# A helical minibinder against a bacterial nucleotidyl transferase domain

The surface covered by the binder ran across beta strands and neighboring helices of a bacterial polymerase nucleotidyl transferase domain-containing protein. It presented a patch of aromatic side chains, several leucines and an arginine. The 94-residue minibinder met this surface with its second and third helices.

Target sequence: MQIWPDFDSNGDLPVGIYRATLIEVLEHFGTGTMQRRLVAQRLERIYTLAFSTGQVLRFAIFGSFVTAKPNPGDVDIFMIMEDTFNADQVQGEAAIIFDHLAVQNVEGASVFWIRRLAALGGEHEALEYWQTKRDKTRRGIVEVISNDSE

Starting binder sequence: NIEEALKILEENLNRALKFVDKVEKLIEEGKSIDTEKIIEYLEKEEKLWHKKAWKLWLSFTKYNNSNAEKAVKLLFMIDDLMVRQRRILIKLEQ

Predicted complex (target, then binder):
Amino acid sequence: MQIWPDFDSNGDLPVGIYRATLIEVLEHFGTGTMQRRLVAQRLERIYTLAFSTGQVLRFAIFGSFVTAKPNPGDVDIFMIMEDTFNADQVQGEAAIIFDHLAVQNVEGASVFWIRRLAALGGEHEALEYWQTKRDKTRRGIVEVISNDSE
Amino acid sequence: NIEEALKILEENLNRALKFVDKVEKLIEEGKSIDTEKIIEYLEKEEKLWHKKAWKLWLSFTKYNNSNAEKAVKLLFMIDDLMVRQRRILIKLEQ
């Protein structure tokens, strides 16, 4: 079970990768305002569709959804995929998740992904890079884990 | 100019992909290669493309669909390049 630290003076999670189940994430970040509930529904759909491929190794949430901001406009996601993953072969609704422009248009989400072998320095280092904001300061991010990975 | 920068990146990426194509073919055909030289070159290339991919990720904006579409295409190509570079390195370092 994840115990969440207090947000810092900027409203950000302290630097770190916080591991939590989808339910824990939705309970902590997906409540409060109507906008947060709407974005949480989008996150849940994206998670479900991505994992239906059977090829997601790591699933991380970064950006304003995992901050104290009252009304984040979207959710930002980074995934590390199995080396056998081929986005062109994904069928059905799940194909939208791996098409950056399509998922942005349909769900209002920014979804990025790489395969494990492209993670120079390993998976942990690849996740750490998403702690960096555009102004080059850093904040915490959330990795979603399954109940079975405990 | 973002459009010109993306075009130059694509040209450099296509050259890198052609090199990987050549090395893969030489290995598949069992031909003699300078293993040490190729390893040294590809290790430098990995660091270069990692930085280029990261820069492209950080420059994403949601307000220009044309540049975002091109950038996503390039990110897919960089992923393919880096996976293939790593596979070659694993094979040669056995």

All structures and all effects of sequence changes were inferred from computational predictions, not measured. Each variant was made from the template, meaning the best design up to that point, and every substitution was in the binder.

## Helices 2 and 3 across the aromatic patch

Variant 1, carrying W57F, L58F and D79L, was classified as strongly affinity-reducing in the prediction. In the starting design, binder W57 lay against target F112 and W130, while binder L58 only grazed the surface. Binder D79 formed a salt bridge with target R115 and a hydrogen bond to its backbone, neither of which a leucine side chain can make. The variant could not be placed reliably on the target, and the loss could not be assigned to one substitution.

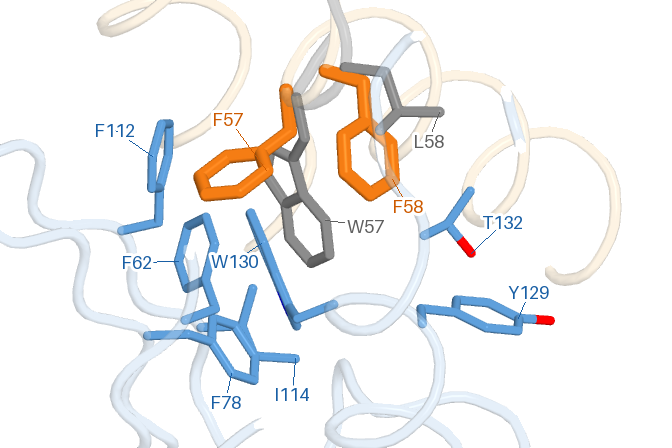
W57F and L58F laid onto the template's pose near target F112 and W130, with old side chains in gray, new ones in orange and target residues in blue. The close-ups each come from a single predicted structure, whose polar contacts are dashed; the text counts only contacts that most of the models share.

M82D, in variant 2, was expected to lower affinity for the target sharply. Binder M82 had rested on target A118, and with aspartate there no dependable binding mode emerged. A short, charged side chain was probably a poor partner for the alanine methyl group, since it would shed water without gaining a polar contact.

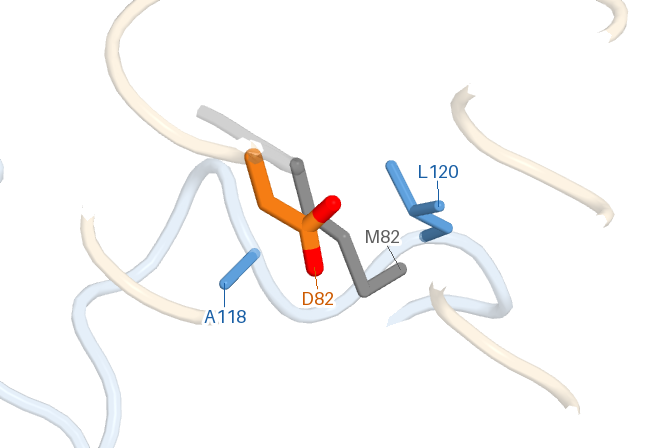
M82D beside target A118 and L120.

Our calculations indicated that E46I, W54L and F60L, in variant 3, strongly disfavored complex formation. Binder E46 had touched target L120, binder W54 target Y129 and W130, and binder F60 target H100 and F112. The variant had no well-defined position. Removing two aromatic rings from helix 2 was a plausible cause, although E46I could also have contributed.

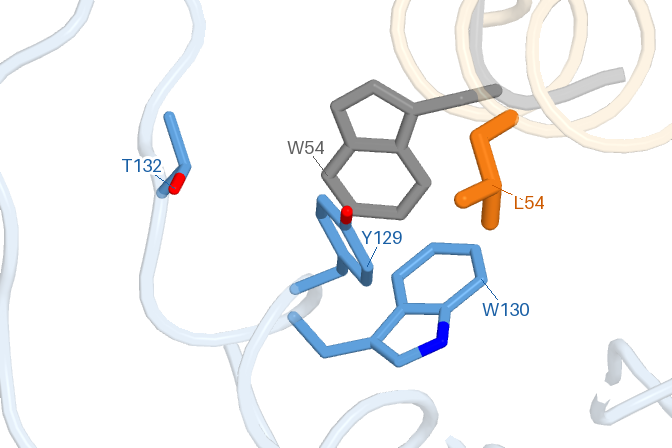
W54L beside target Y129, W130 and T132.

Variant 4 combined F60T, V72S and F76V, and its predicted classification was affinity-enhancing. Each side chain became smaller yet kept a partner: binder T60 stayed on target F112 while leaving H100, binder S72 stayed on target H100, and binder V76 on target W113. Binder K62 also gained contact with target R134. Less bulk may have let the helices settle more comfortably, though the individual effects were not separated. All three substitutions entered the template.

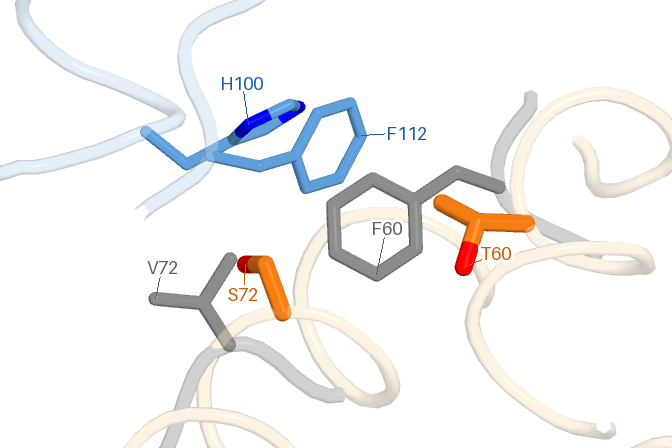
F60T and V72S beside target H100 and F112.

## Target R115 and the edges of the interface

In variant 5, E46I, D79L and R87F were expected to weaken binding greatly. In the new template, binder D79 lay against target I114 and kept both polar links to target R115. Binder R87 sat near that same arginine, and binder E46 remained on target L120. Any relief of charge repulsion from R87F was apparently outweighed, as the variant found no convincing placement.

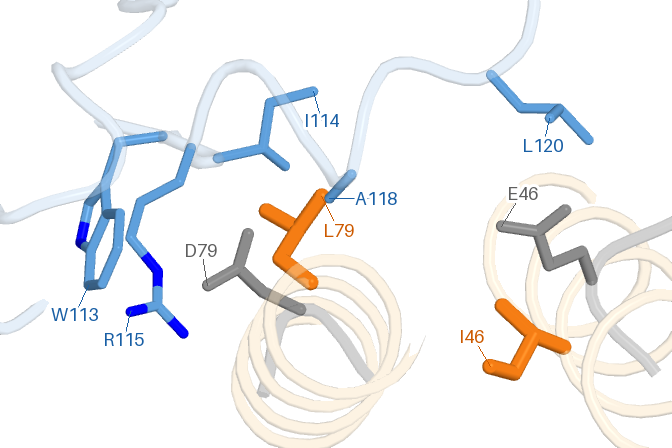
D79L and E46I laid onto the template's pose near target I114, R115 and L120.

The calculations indicated that L58I, E69D and R87A, in variant 6, weighed heavily against complex formation. Binder L58 had only brushed target Y129 and T132, binder E69 had leaned on target L101, and binder R87 had been close to target R115. The shorter aspartate may have fallen out of reach of the leucine, but these modest contacts did not readily explain why the whole pose became uncertain.

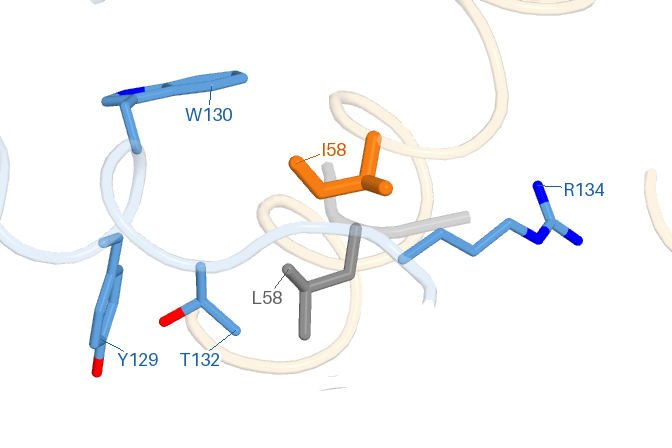
L58I among target Y129, W130, T132 and R134.

Variant 7, with W57L, S72L and D79Q, was computed to be strongly affinity-reducing. Binder W57 had been nestled against target F78, I114 and W130, a span that leucine would struggle to cover. S72L added bulk beside target H100, and D79Q removed the charge that paired with target R115. Any of these could have accounted for the lack of a reliable complex.

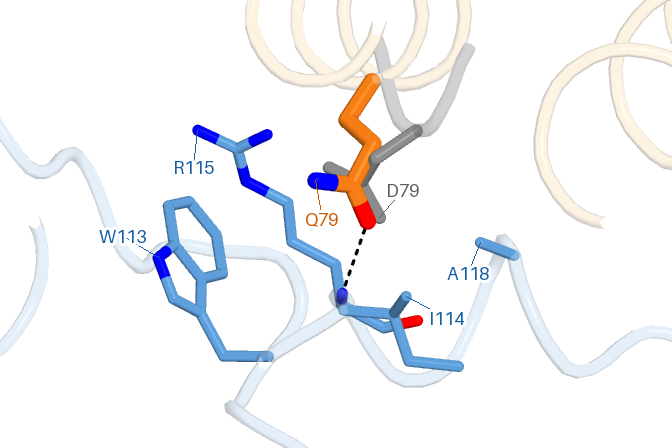
D79Q beside target W113, I114 and R115.

S72K alone, in variant 8, was expected to lower affinity substantially. Binder S72 had sat against target H100, and the lysine variant could not be positioned with confidence. Both valine and serine had been accommodated here, which suggested that the site accepted a small side chain, polar or not, more readily than a long, positive one.

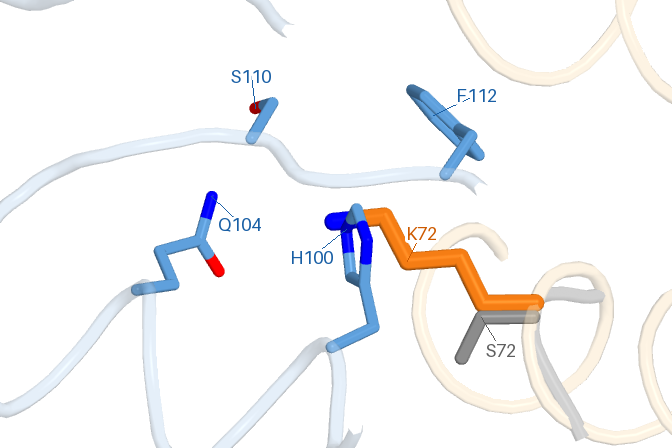
S72K laid onto the template's pose near target H100, Q104, S110 and F112.

By our calculations, E46Y, D79R and I90M in variant 9 strongly disfavored the complex. Binder E46 had contacted target L120, whereas binder I90 scarcely reached target L117. D79R put a positive charge where the template had a salt bridge to target R115. Repulsion was a likely reason that no clear pose remained, though it was not tested separately.

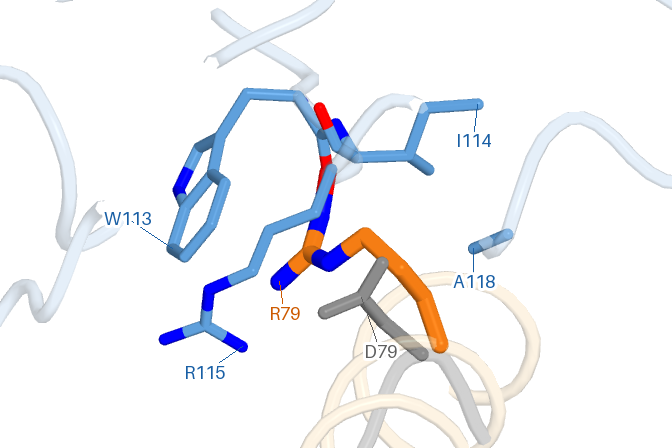
D79R beside target I114, R115 and A118.

For variant 10, bearing E46D, L58I and T60R, the predicted class was strongly affinity-reducing. E46D shortened the side chain that reached target L120, L58I placed a beta-branched residue in helix 2, and T60R put a long, charged group where threonine had met target F112. Without a trustworthy structure, lost packing, a less stable helix and crowding all remained possible.

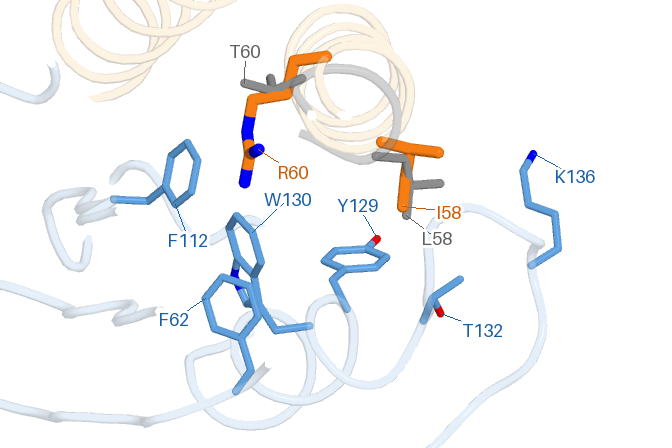
T60R and L58I laid onto the template's pose near target F112, Y129, W130 and T132.

V83A, in variant 11, was expected to cost a great deal of affinity. Binder V83 had fitted against target R115 and L117, one helical turn from binder D79. Removing just two methyl groups left the binding mode unresolved, suggesting that valine filled an important nonpolar space beside the salt bridge.

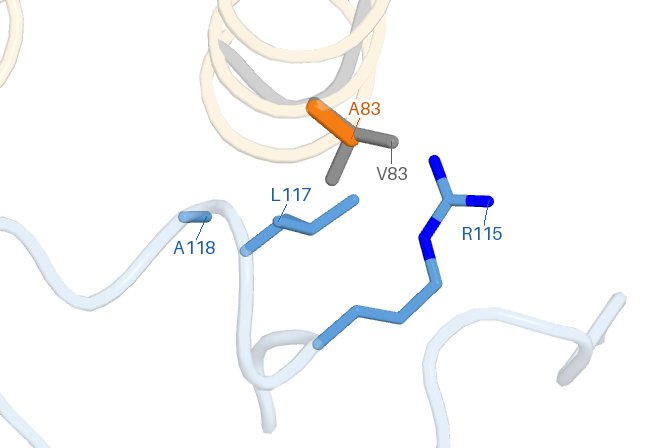
V83A laid onto the template's pose near target R115, L117 and A118.

Our calculations indicated that D79W, in variant 12, strongly disfavored complex formation. This changed binder D79 in isolation, and no credible pose survived. An indole can neither pair with the charge of target R115 nor accept a hydrogen bond from its backbone as a carboxylate does, and it may also have been too large beside target I114.

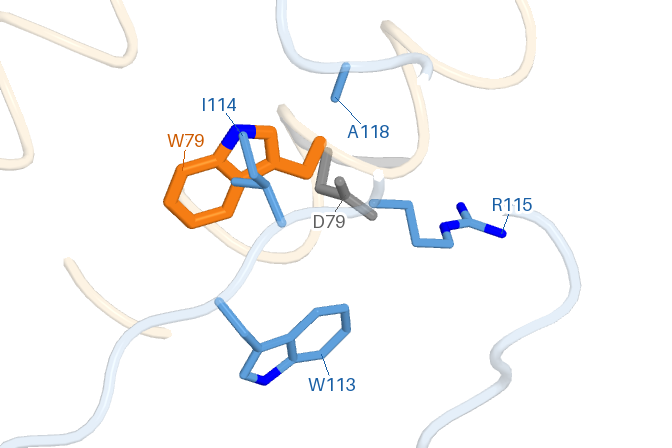
D79W laid onto the template's pose near target W113, I114 and R115.

## Target W130 and the neighboring strands

Variant 13, L58W, was classified as strongly affinity-enhancing in the prediction. Where leucine had merely skimmed target Y129 and T132, binder W58 packed against target F62, W130 and R134. The broad indole probably filled space that leucine could not, with a face suited to both aromatic rings and arginine.

The binder also shifted. Its W54 gained target T132, its W57 left target F78 and I114 and gained target H100 and S110, and its T60 came off target F112. L58W was carried into the template.

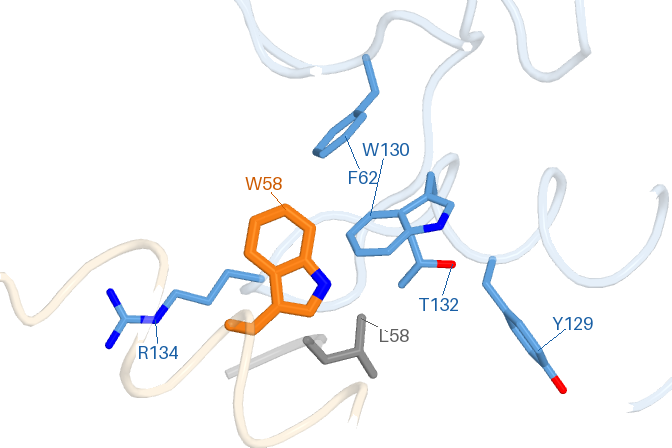
L58W among target F62, Y129, W130, T132 and R134.

W54I, W57R and L89I, in variant 14, were expected to lower affinity for the target. Binder I54 kept target Y129 but lost target W130 and T132. Binder W57 had been surrounded by target F62, H100, S110, V111, F112 and W130, whereas arginine reached only target F78, F112 and W130. Binder position 89 made no consistent contact in either form.

The pose moved, bringing binder T60 onto target H100 and F112 while separating binder T61 from target H100 and binder K62 from target D74. Reduced aromatic packing seemed the likeliest cause of the decline.

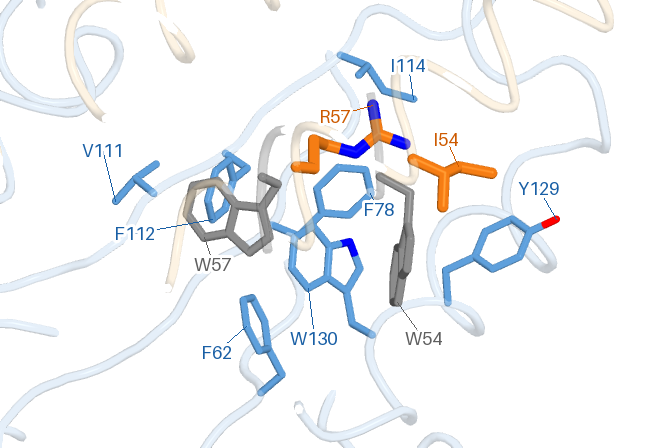
W57R and W54I among target F62, F78, F112, Y129 and W130.

The calculations indicated that D79W, now on the W58 template as variant 15, strongly disfavored association. Binder D79 had kept its contacts with target I114 and R115 through the shift caused by L58W, and replacing it again left no reliable placement. Better packing on helix 2 apparently could not compensate for this change on helix 3.

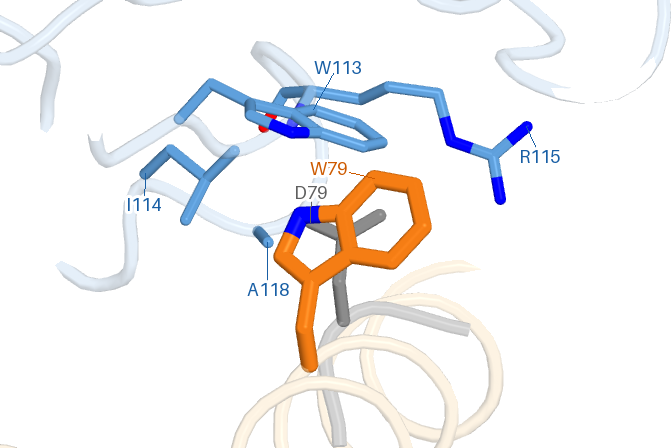
D79W beside target W113, I114, R115 and A118.

Variant 16, with W54I, T61P and M82I, was predicted to be strongly affinity-reducing. Binder I54 again retained only target Y129. Binder T61 had packed against target H100 and shared a backbone hydrogen bond with it, but proline hardly reached that residue. Binder I82 preserved the contact with target A118.

Elsewhere, binder H50 lost its packing on target Y129, and binder K62 lost its salt bridges to target D74 and D76, ending up near the like charge of target R134. Proline, which lacks an amide hydrogen, may have distorted helix 2, though its effect was not isolated.

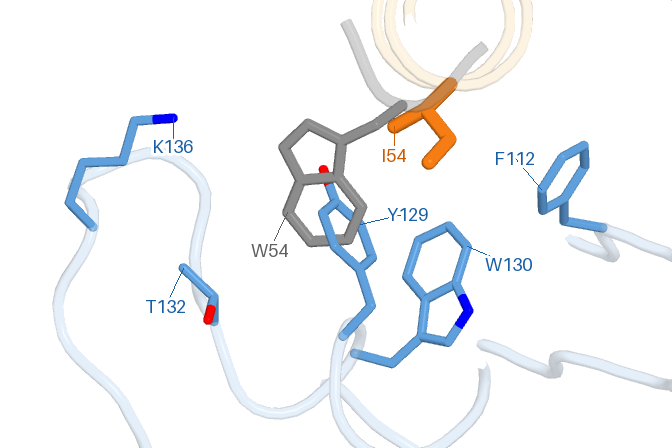
W54I near target Y129, W130 and T132.

## The charged contacts

In variant 17, D79N, D80E and R87K were expected to reduce affinity severely. Binder D79 and D80 had both formed salt bridges with target R115, while binder R87 lay near that arginine and against target L117. Each substitution was conservative, yet together they left the complex poorly defined. Asparagine keeps the shape of aspartate without its charge, and glutamate keeps the charge at a longer reach, so this cluster may have needed both charge and precise geometry.

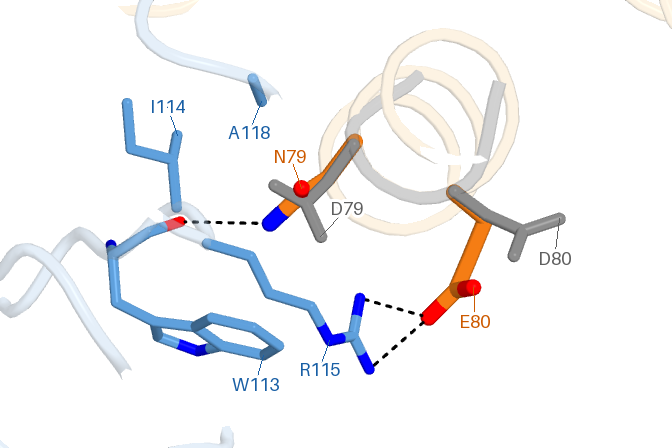
D79N and D80E beside target W113, I114 and R115.

Our calculations indicated that K62D, in variant 18, disfavored complex formation. Binder K62 had formed salt bridges with target D74 and D76 and a hydrogen bond with target S110. Aspartate paired with target R134 instead, and binder T61 gained a hydrogen bond to the same arginine. However, binder W54 lost target T132, and binder W57 lost target S110 and V111. The new pairing apparently did not repay the loss of the lysine's network and the nearby packing.

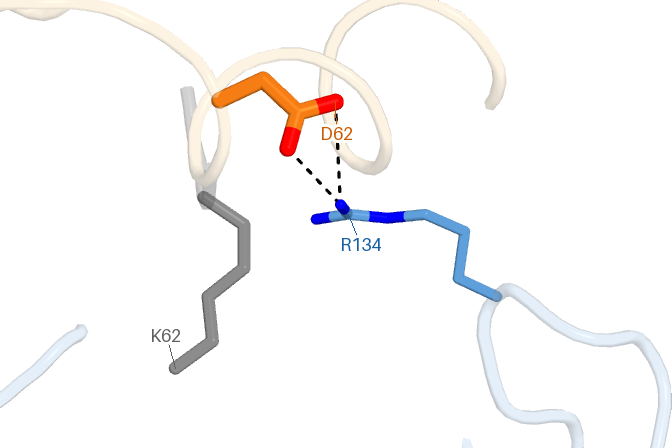
K62D beside target R134, with the template laid onto the variant's pose.

## The interface as a whole

The best design was variant 13, which carried F60T, V72S, F76V and L58W. It was predicted to bind far better than the starting design, with a confidently modelled interface.

Final binder sequence: NIEEALKILEENLNRALKFVDKVEKLIEEGKSIDTEKIIEYLEKEEKLWHKKAWKLWWSTTKYNNSNAEKASKLLVMIDDLMVRQRRILIKLEQ

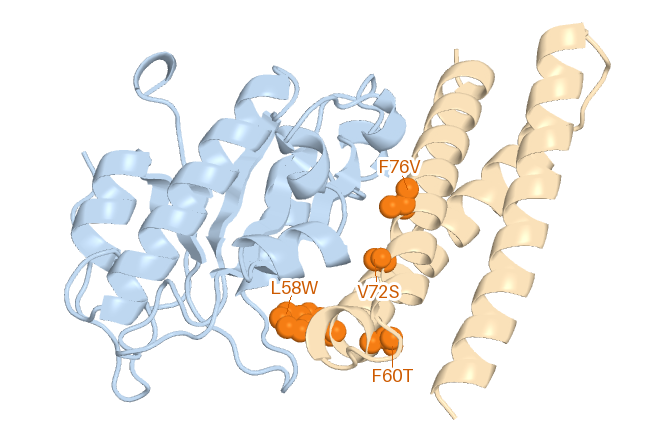
The whole final complex, with the target in pale blue, the binder in pale orange and the side chains that differ from the start as orange spheres.

On helix 2, the predictions favored tryptophans at binder positions 54, 57 and 58, gathered around target W130 and its aromatic neighbors. Only W58 was tested alone, so the support for the other two came from their contacts and from combined substitutions. Lysine was preferred to aspartate at binder position 62, facing target D74 and D76, and binder T61 supplied contact with target H100.

On helix 3, the predictions favored aspartate at binder position 79, engaging both the charge and the backbone of target R115, with binder D80 alongside. Every variant that replaced D79 fared far worse. Nonpolar binder M82 and V83 were favored over the surface around target L117 and A118, and smaller residues at binder positions 60, 72 and 76 were favored as a group.

The predictions argued against aspartate at binder position 82, trimming position 83 to alanine and a long, positive side chain at position 72. Less directly, they also argued against proline in helix 2 and against giving up its interface tryptophans.